The target was 2-C-methyl-D-erythritol 2,4-cyclodiphosphate synthase from a Marinimicrobia bacterium.

Target sequence: MYRIGQGIDFHQLVENVPLIIGNVTIPFHKGSEGHSDGDVLFHALTDAIFGSIGAGDLGFHFPSTSSKWKDADSTIFLKYAVKMLKDKKYKIVNTDSTIILQKPKISAYIPKIKKKISQITDCNNVSIKSTTTDYLGFVGNSMGICAISNVLICKDS

Starting minibinder sequence: SREAILEAAAENLRSVERLRRATEREGGLSPEIIDEMVESIARILLQNGFSAEEVRDVVRREAQ

The predicted pose of the binder on its target:
């Protein structure tokens, strides 16, 4: 049995906050604001995994109203989703993610991000693309960042 | 099986199209973001051995 899950996440970019994407700190004067470390990619991927097994979303499992997750490393969220998926006897066949931001250019960091995802998901078929915006407004003015993730899963035989 | 992967993709494409229609009525996500959601599903299929023609056919079919 095969399933696809999709996740999308947005974060506001603010001055003097670290920019963390895929558990990699990227040099920039702005970063993602939020209760966790603001990792838009890991949030989208976590939601994709939850969606693929019908387990709700990130906010259901890690409520922002709980101080327990304040400033949390988003690897915690992704590892939890992967464990739940494995407990249900699914494995990840491949992932595909798009990171949408105006600046900075992140292409040089994509190999390290792929490695982090592969290590956490036990999946070597990780595709990541970054794009700037033809999308005027929030993302195009460097006020925000968006990630879209899809995951294909299969039932372990 | 190839059929099972194709059906999983088709189900998700139908969901994205429902979202597109909802955002046309109520606002929300930009059309460009919706298009990227479709393209990401298409890339999953290409990465799993489907031809460009097969991918175009399922995307077109589910957009109707």
């Amino acid at each position: 049995m095969y399933r696809i899950g999709q996740g999308i996440d947005f974060h506001q970019l603010v001055e003097n906050v670290p920019l963390i994407i895929g558990n990699v700190t990227i040099p920039f004067h702005k970063g993602s604001e939020g209760h966790s470390d603001g990792d838009v990619l890991f949030h989208a991927l976590t939601d994709a995994i939850f969606g693929s097994i019908g387990a709700g979303d990130l906010g259901f499992h890690f409520p922002s109203t709980s101080s327990k997750w304040k400033d949390a490393d988003s690897t915690i969220f992704l590892k939890y989703a992967v464990k739940m998926l494995k407990d249900k006897k699914y494995k990840i066949v491949n992932t595909d993610s798009t990171i949408i931001l105006q600046k900075p250019k992140i292409s040089a960091y994509i190999p390290k991000i792929k490695k982090k995802i592969s290590q956490i998901t036990d999946c070597n078929n990780v595709s990541i693309k970054s794009t700037t915006t033809d999308y005027l407004g929030f993302v195009g003015n460097s006020m925000g960042i968006c990630a879209i993730s899809n995951v294909l899963i299969c039932k372990d035989s | 099986s190839r059929e099972a992967i194709l059906e999983a993709a088709a189900e998700n494409l139908r969901s994205v199209e429902r979202l597109r229609r909802a955002t046309e009525r109520e606002g929300g996500l930009s059309p460009e973001i919706i298009d990227e959601m479709v393209e990401s599903i298409a890339r999953i299929l290409l990465q799993n051995g489907f031809s460009a023609e097969e991918v175009r056919d399922v995307v077109r079919r589910e957009a109707q």

All structures and binding effects described here were computed, and none was measured experimentally.

The first variant was A9R/L29R. The binder's Ala9, in helix 1, grazed target Ile4, and its loop residue Leu29 rested against target Phe10. The variant ranked far lower than the starting design, which remained the running best. No reliable bound structure emerged. Both mutations brought a long, charged side chain to a hydrophobic contact, a likely mismatch, though their effects could not be separated.

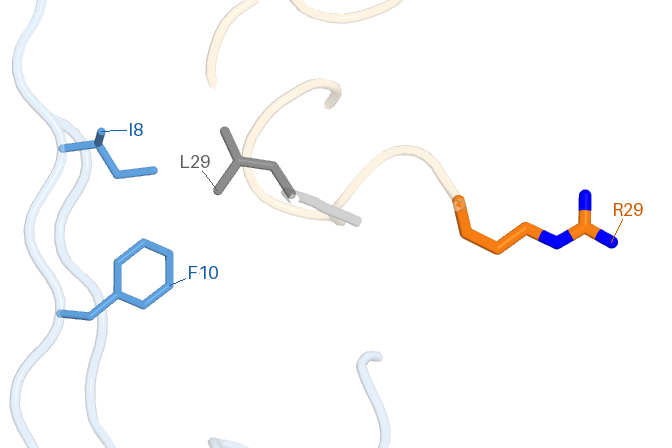
L29R is overlaid on the earlier pose beside target Ile8 and Phe10, with the old side chain gray, the new one orange and target residues blue. The close-ups each come from a single predicted structure, whose polar contacts are dashed; a bond that most other predictions lack is treated as absent in the text.

Q47H replaced a helix 2 glutamine that hydrogen-bonded to target Asn94, Asp96 and Ser127. This variant was a better predicted binder and became the running best. His47 only brushed those residues, and binder Glu36 lost its contacts with target Thr98 and Ile148. These losses did not explain the gain, but they suggested that the glutamine's hydrogen bonds were dispensable.

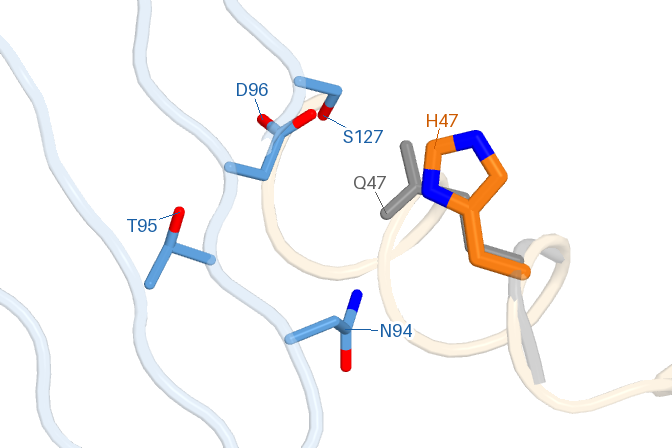
Q47H is shown with target Asn94, Thr95, Asp96 and Ser127.

A9S added a hydroxyl to the alanine lying at the edge of target Ile4. Predicted affinity was far lower, and Ala9 stayed. The binder could not be placed with confidence. Serine is more polar than alanine and less suited to a helix, so it may have unsettled helix 1 or its packing.

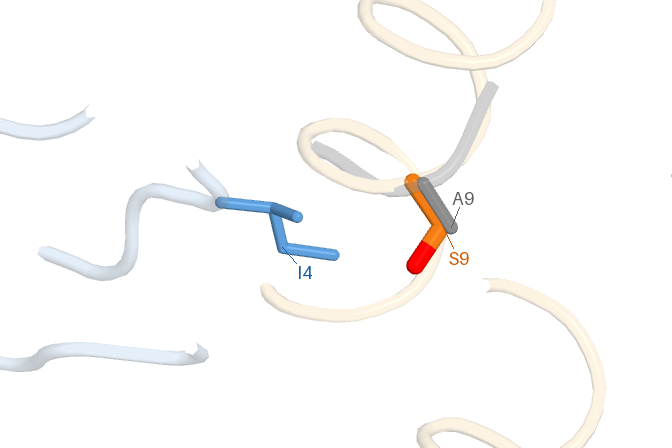
A9S is shown beside target Ile4.

A9D put a carboxylate at the same position near target Ile4. The calculation strongly disfavored it. There was again no dependable pose. Since serine had also failed, charge was probably not the whole explanation, and the site seemed to need a small, nonpolar residue that supports the helix.

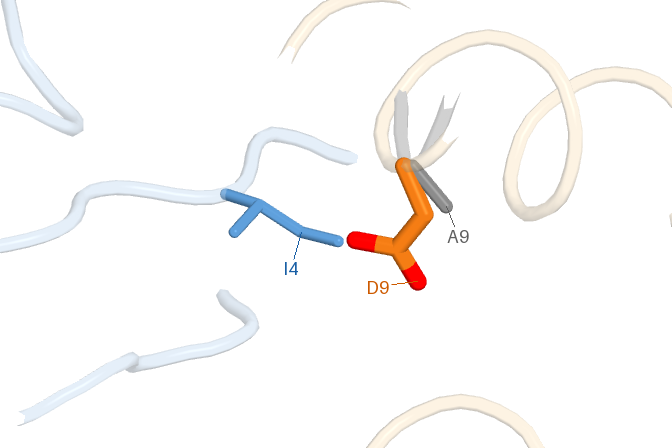
A9D is superimposed on the earlier pose next to target Ile4.

N12A shortened a helix 1 asparagine that lay against target Ile4 and hydrogen-bonded to its backbone. The variant was predicted to bind far more tightly and was carried forward. Ala12 kept the packing without the hydrogen bond. Binder Ala8 traded contact with target Ile4 for Tyr2, and binder Met37 let go of target Gln6. A small, helix-favoring side chain probably let helix 1 sit more comfortably against the target strand.

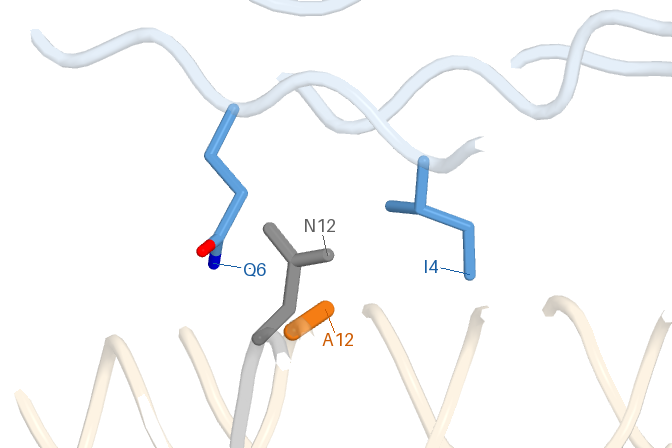
N12A is shown with target Ile4 and Gln6.

R18E reversed the charge of a helix 1 residue that had no lasting contact with the target. Predicted affinity was essentially unchanged, and the running best kept Arg18. Glu18 also stayed clear of the target, which probably explained the indifference.

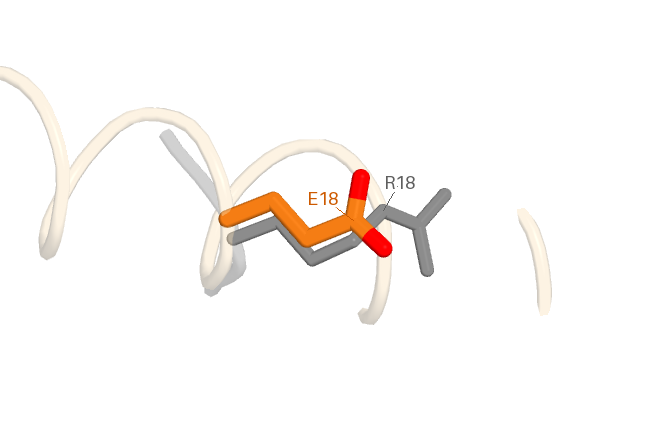
R18E is shown with no target residue near enough to draw.

A4G/T23S changed two helix 1 residues: Ala4 leaned on target Tyr2, while Thr23 had no steady partner on the target. The variant ranked higher, and both mutations joined the running best. Gly4 only skimmed Tyr2, and Ser23 remained out of contact. However, binder Ser1 gained a backbone hydrogen bond to Tyr2, and binder Ile5 reached target Leu152. Losing the methyl at position 4 may have let the start of the helix settle closer, but neither mutation was tried alone.

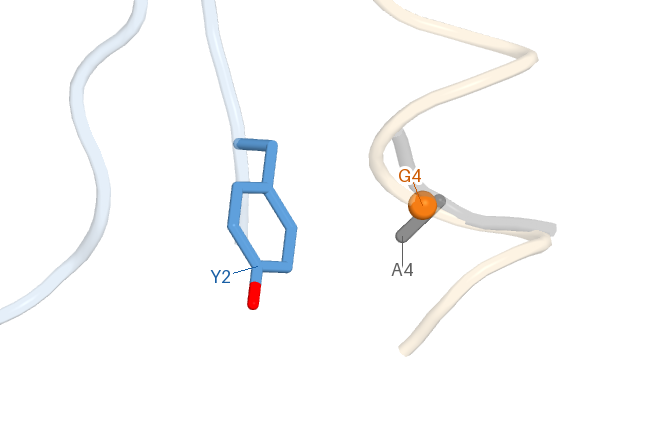
A4G is shown beside target Tyr2.

N48S altered the helix 2 asparagine that hydrogen-bonded to target Asn94. It ranked about level with the running best, so Asn48 was retained. Ser48 also bonded to Asn94. Binder Ile44 gained a backbone hydrogen bond to Asn94 and contact with target Thr95, while binder Ser40 lost its bond to the backbone of target Asp96. Either small polar residue appeared adequate at position 48.

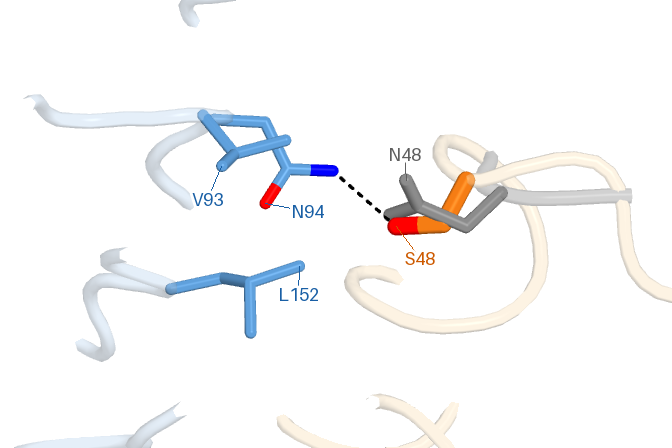
N48S is shown with target Val93, Asn94 and Leu152.

A9M/A12D replaced two alanines near target Ile4, with Ala9 touching it lightly and Ala12 packed against it. The variant was a far poorer predicted binder. No trustworthy complex was obtained. Extra bulk at position 9 or a charge against the hydrophobic Ile4 could each have prevented a close fit.

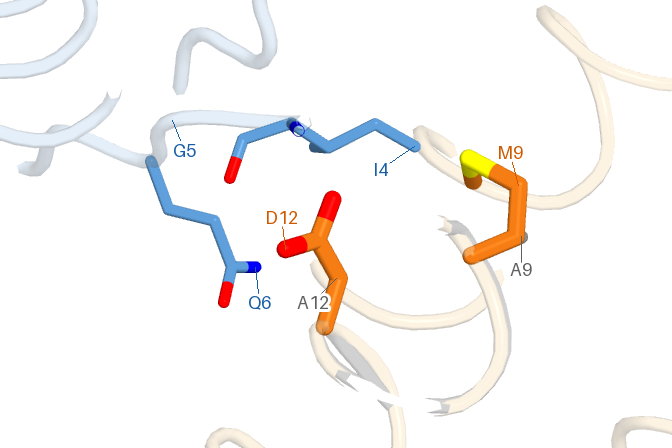
A9M/A12D is overlaid on the earlier pose with target Ile4, Gly5 and Gln6.

E36W/N48M made two polar helix 2 residues hydrophobic. Glu36 had formed a salt bridge with target Lys129, and Asn48 a hydrogen bond with target Asn94. The pair was predicted to bind more weakly and was dropped. Trp36 lay against target Ile100, Thr131 and Thr133, and Met48 against target Val93 and Leu152, while binder Ile5 lost its hold on Leu152. The added packing apparently did not repay the lost interactions, though the cost could not be assigned to either mutation.

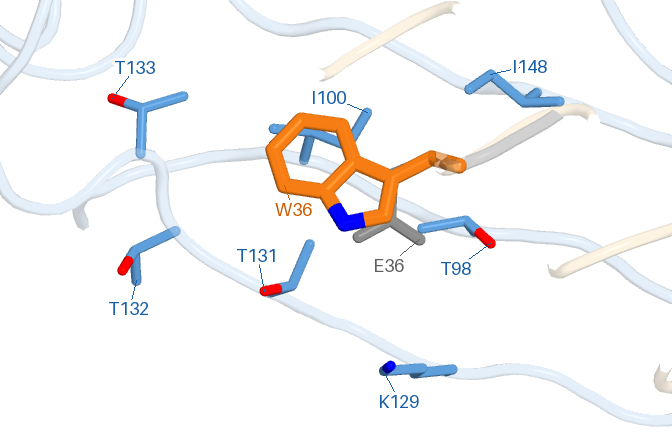
E36W is shown with target Thr98, Ile100, Lys129, Thr131, Thr132, Thr133 and Ile148.

R43K exchanged one positive residue for another in helix 2. Arg43 formed a salt bridge with target Asp96 and a hydrogen bond with Thr98, close to the target's positive Lys129. Predicted affinity was lower, and Arg43 stayed. Lys43 still touched Asp96 and remained near Lys129, but it made neither polar link. Despite new contacts elsewhere with target Tyr135 and Ile148, lysine probably kept the repulsion without the benefit of arginine's broad guanidinium group.

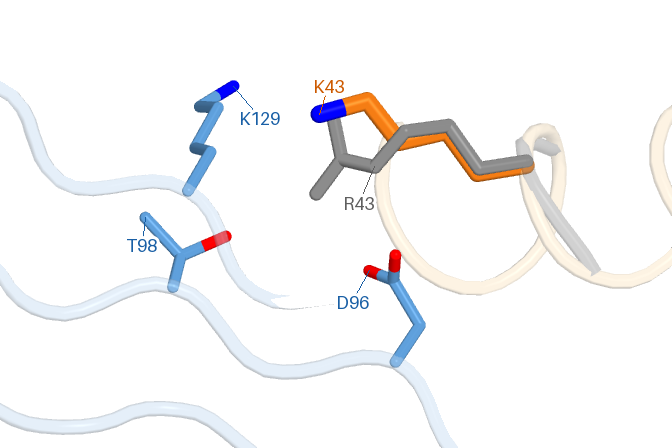
R43K is shown with target Asp96, Thr98 and Lys129.

A12L/H47S enlarged the alanine resting on target Ile4 and shrank the histidine that now only brushed target Asn94. The variant ranked far lower. Leu12 contacted target Ile4 and Gln6, and Ser47 remained marginal. Binder Met37 and Ile44 also gained contacts, with Gln6 and Ile4 respectively. Leucine may have been too bulky for a site where alanine had outranked asparagine, although the loss of His47 could also have contributed.

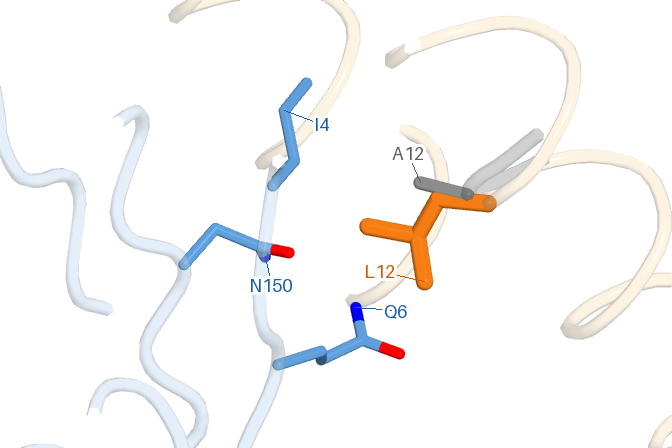
A12L is shown with target Ile4, Gln6 and Asn150.

L29W enlarged the loop leucine that sat on target Ile8 and Phe10. It was disfavored by the calculation, and Leu29 was kept. Trp29 had the same partners, so the contacts offered no clear explanation. The rigid indole may simply have fitted this hydrophobic patch less well.

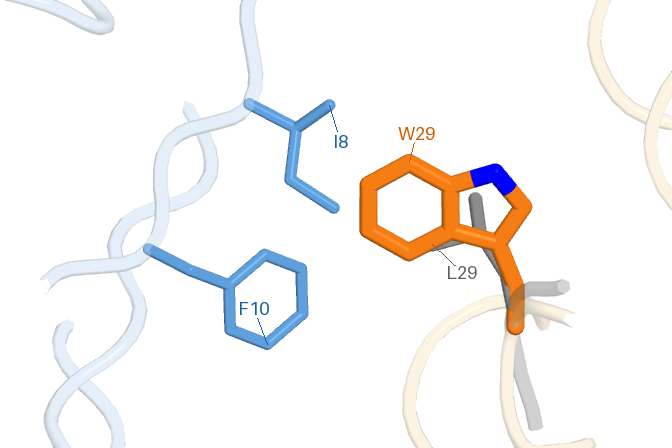
L29W is shown beside target Ile8 and Phe10.

A8E changed a helix 1 alanine nestled against target Tyr2, Arg3 and Ile4. The variant was predicted to bind far more weakly. Glu8 touched the same residues but formed no salt bridge with Arg3. Hydrogen bonds were lost between binder Ser1 and target Tyr2, and between binder Ser40 and the backbone of target Asp96. A larger, charged group in this close contact probably shifted the binder and was costly to shield from water.

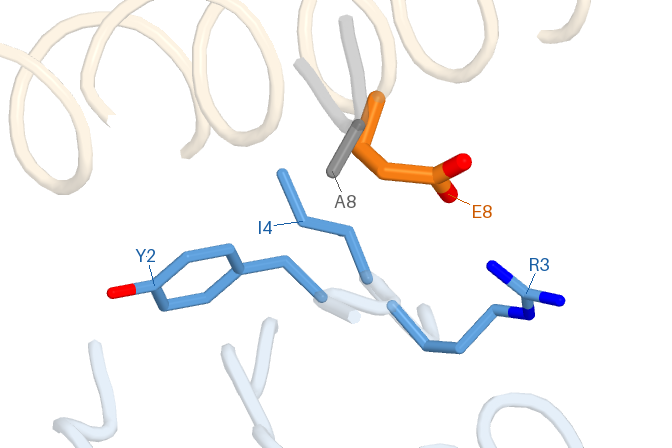
A8E is shown with target Tyr2, Arg3 and Ile4.

S40P replaced the helix 2 serine that hydrogen-bonded to target Asn150 and to both the side chain and backbone of target Asp96. Predicted affinity was much lower. Pro40 lay against both residues without bonding to either. Proline lacks a hydroxyl and tends to distort helices, and both properties probably counted.

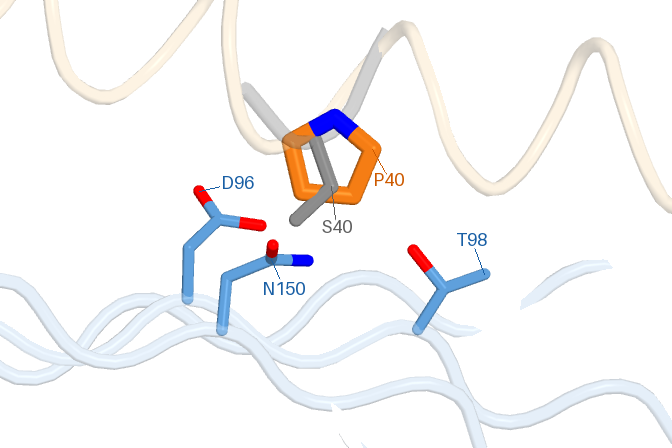
S40P is shown with target Asp96, Thr98 and Asn150.

V16L/I33T altered one residue in each helix. Val16 grazed target Gln6, and Ile33 loosely bordered target Ile8, Ile100, Cys146 and Ile148. The variant was a poorer predicted binder and was not kept. Leu16 made firmer contact with Gln6, Thr33 lightly touched target Ile8, Phe10 and Ile148, and binder Ile5 lost target Leu152. A polar threonine may have suited the hydrophobic patch less well, though the larger Leu16 could also have displaced helix 1.

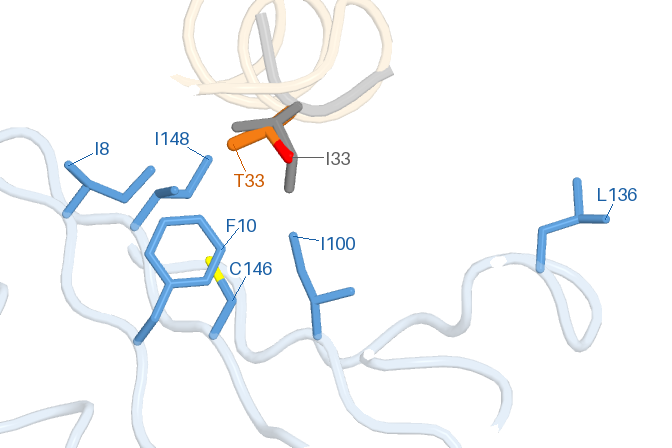
I33T is shown with target Ile8, Phe10, Ile100, Leu136, Cys146 and Ile148.

I33T/I44L combined the same threonine with a mutation of Ile44, which rested on target Asn94, Asp96, Asn150 and Leu152. It ranked far below the running best. Thr33 skimmed target Ile8 and Ile148. Leu44 picked up target Ile4 and Thr95 but left Leu152, as did binder Ile5. The steeper drop suggested that isoleucine's shape mattered at position 44, although I44L was never isolated.

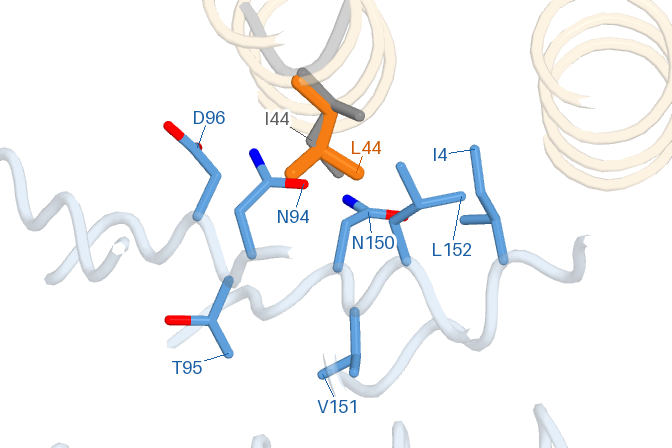
I44L is shown with target Ile4, Asn94, Thr95, Asp96, Asn150, Val151 and Leu152.

I5W/M37T replaced Ile5, which lay against target Tyr2 and Leu152, and Met37 in helix 2, which contacted target Ile148. The variant was strongly disfavored by the calculation. Its placement on the target was uncertain, leaving no contacts to interpret. Tryptophan may have crowded its site, or the short, polar threonine may have given up useful packing.

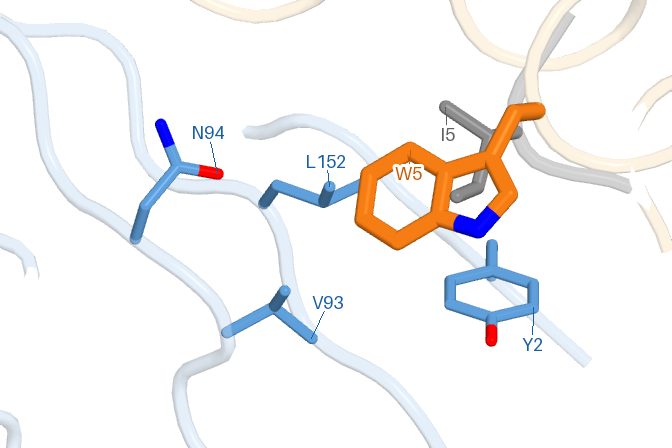
I5W is superimposed on the earlier pose with target Tyr2, Val93, Asn94 and Leu152.

The best design overall carried A4G/N12A/T23S/Q47H. It was a far better predicted binder than the starting design, and its interface was modelled with confidence.

Final sequence: SREGILEAAAEALRSVERLRRASEREGGLSPEIIDEMVESIARILLHNGFSAEEVRDVVRREAQ

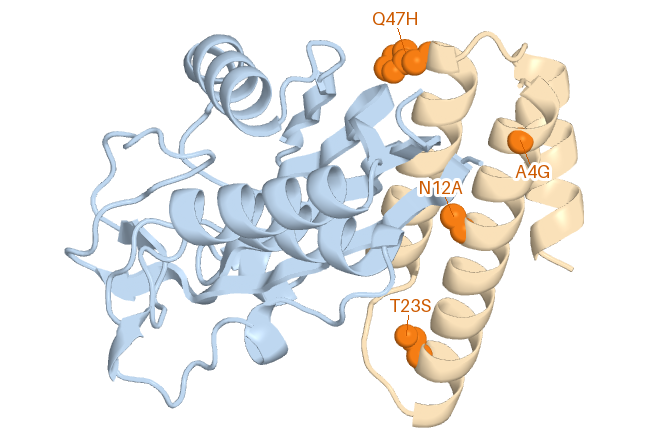
The final complex is shown with the target pale blue, the binder pale orange and the side chains that differ from the start as orange spheres.

The predictions favored a binder whose two helices lay close against the target's strands. On helix 1, that meant alanine at positions 8, 9 and 12, by target Tyr2 to Ile4, with Gly4 favored in combination with Ser23. Moderately sized hydrophobic residues supplied the packing: binder Ile5 and Ile44 on target Leu152, binder Leu29 on target Ile8 and Phe10, and binder Met37 on target Ile148, with binder Ile33 nearby.

On helix 2, the predictions favored specific polar partners: Ser40 for target Asp96 and Asn150, and Arg43 for target Asp96 and Thr98. The best design also kept Glu36 opposite target Lys129. Asparagine or serine at position 48 served target Asn94, and histidine was preferred to glutamine at 47. The calculation disfavored variants with bulk or polarity at the three helix 1 alanines, proline at 40, lysine at 43 or tryptophan at 29, as well as the joint exchange of Glu36 and Asn48 for hydrophobic residues. Additional contacts did not by themselves raise predicted affinity.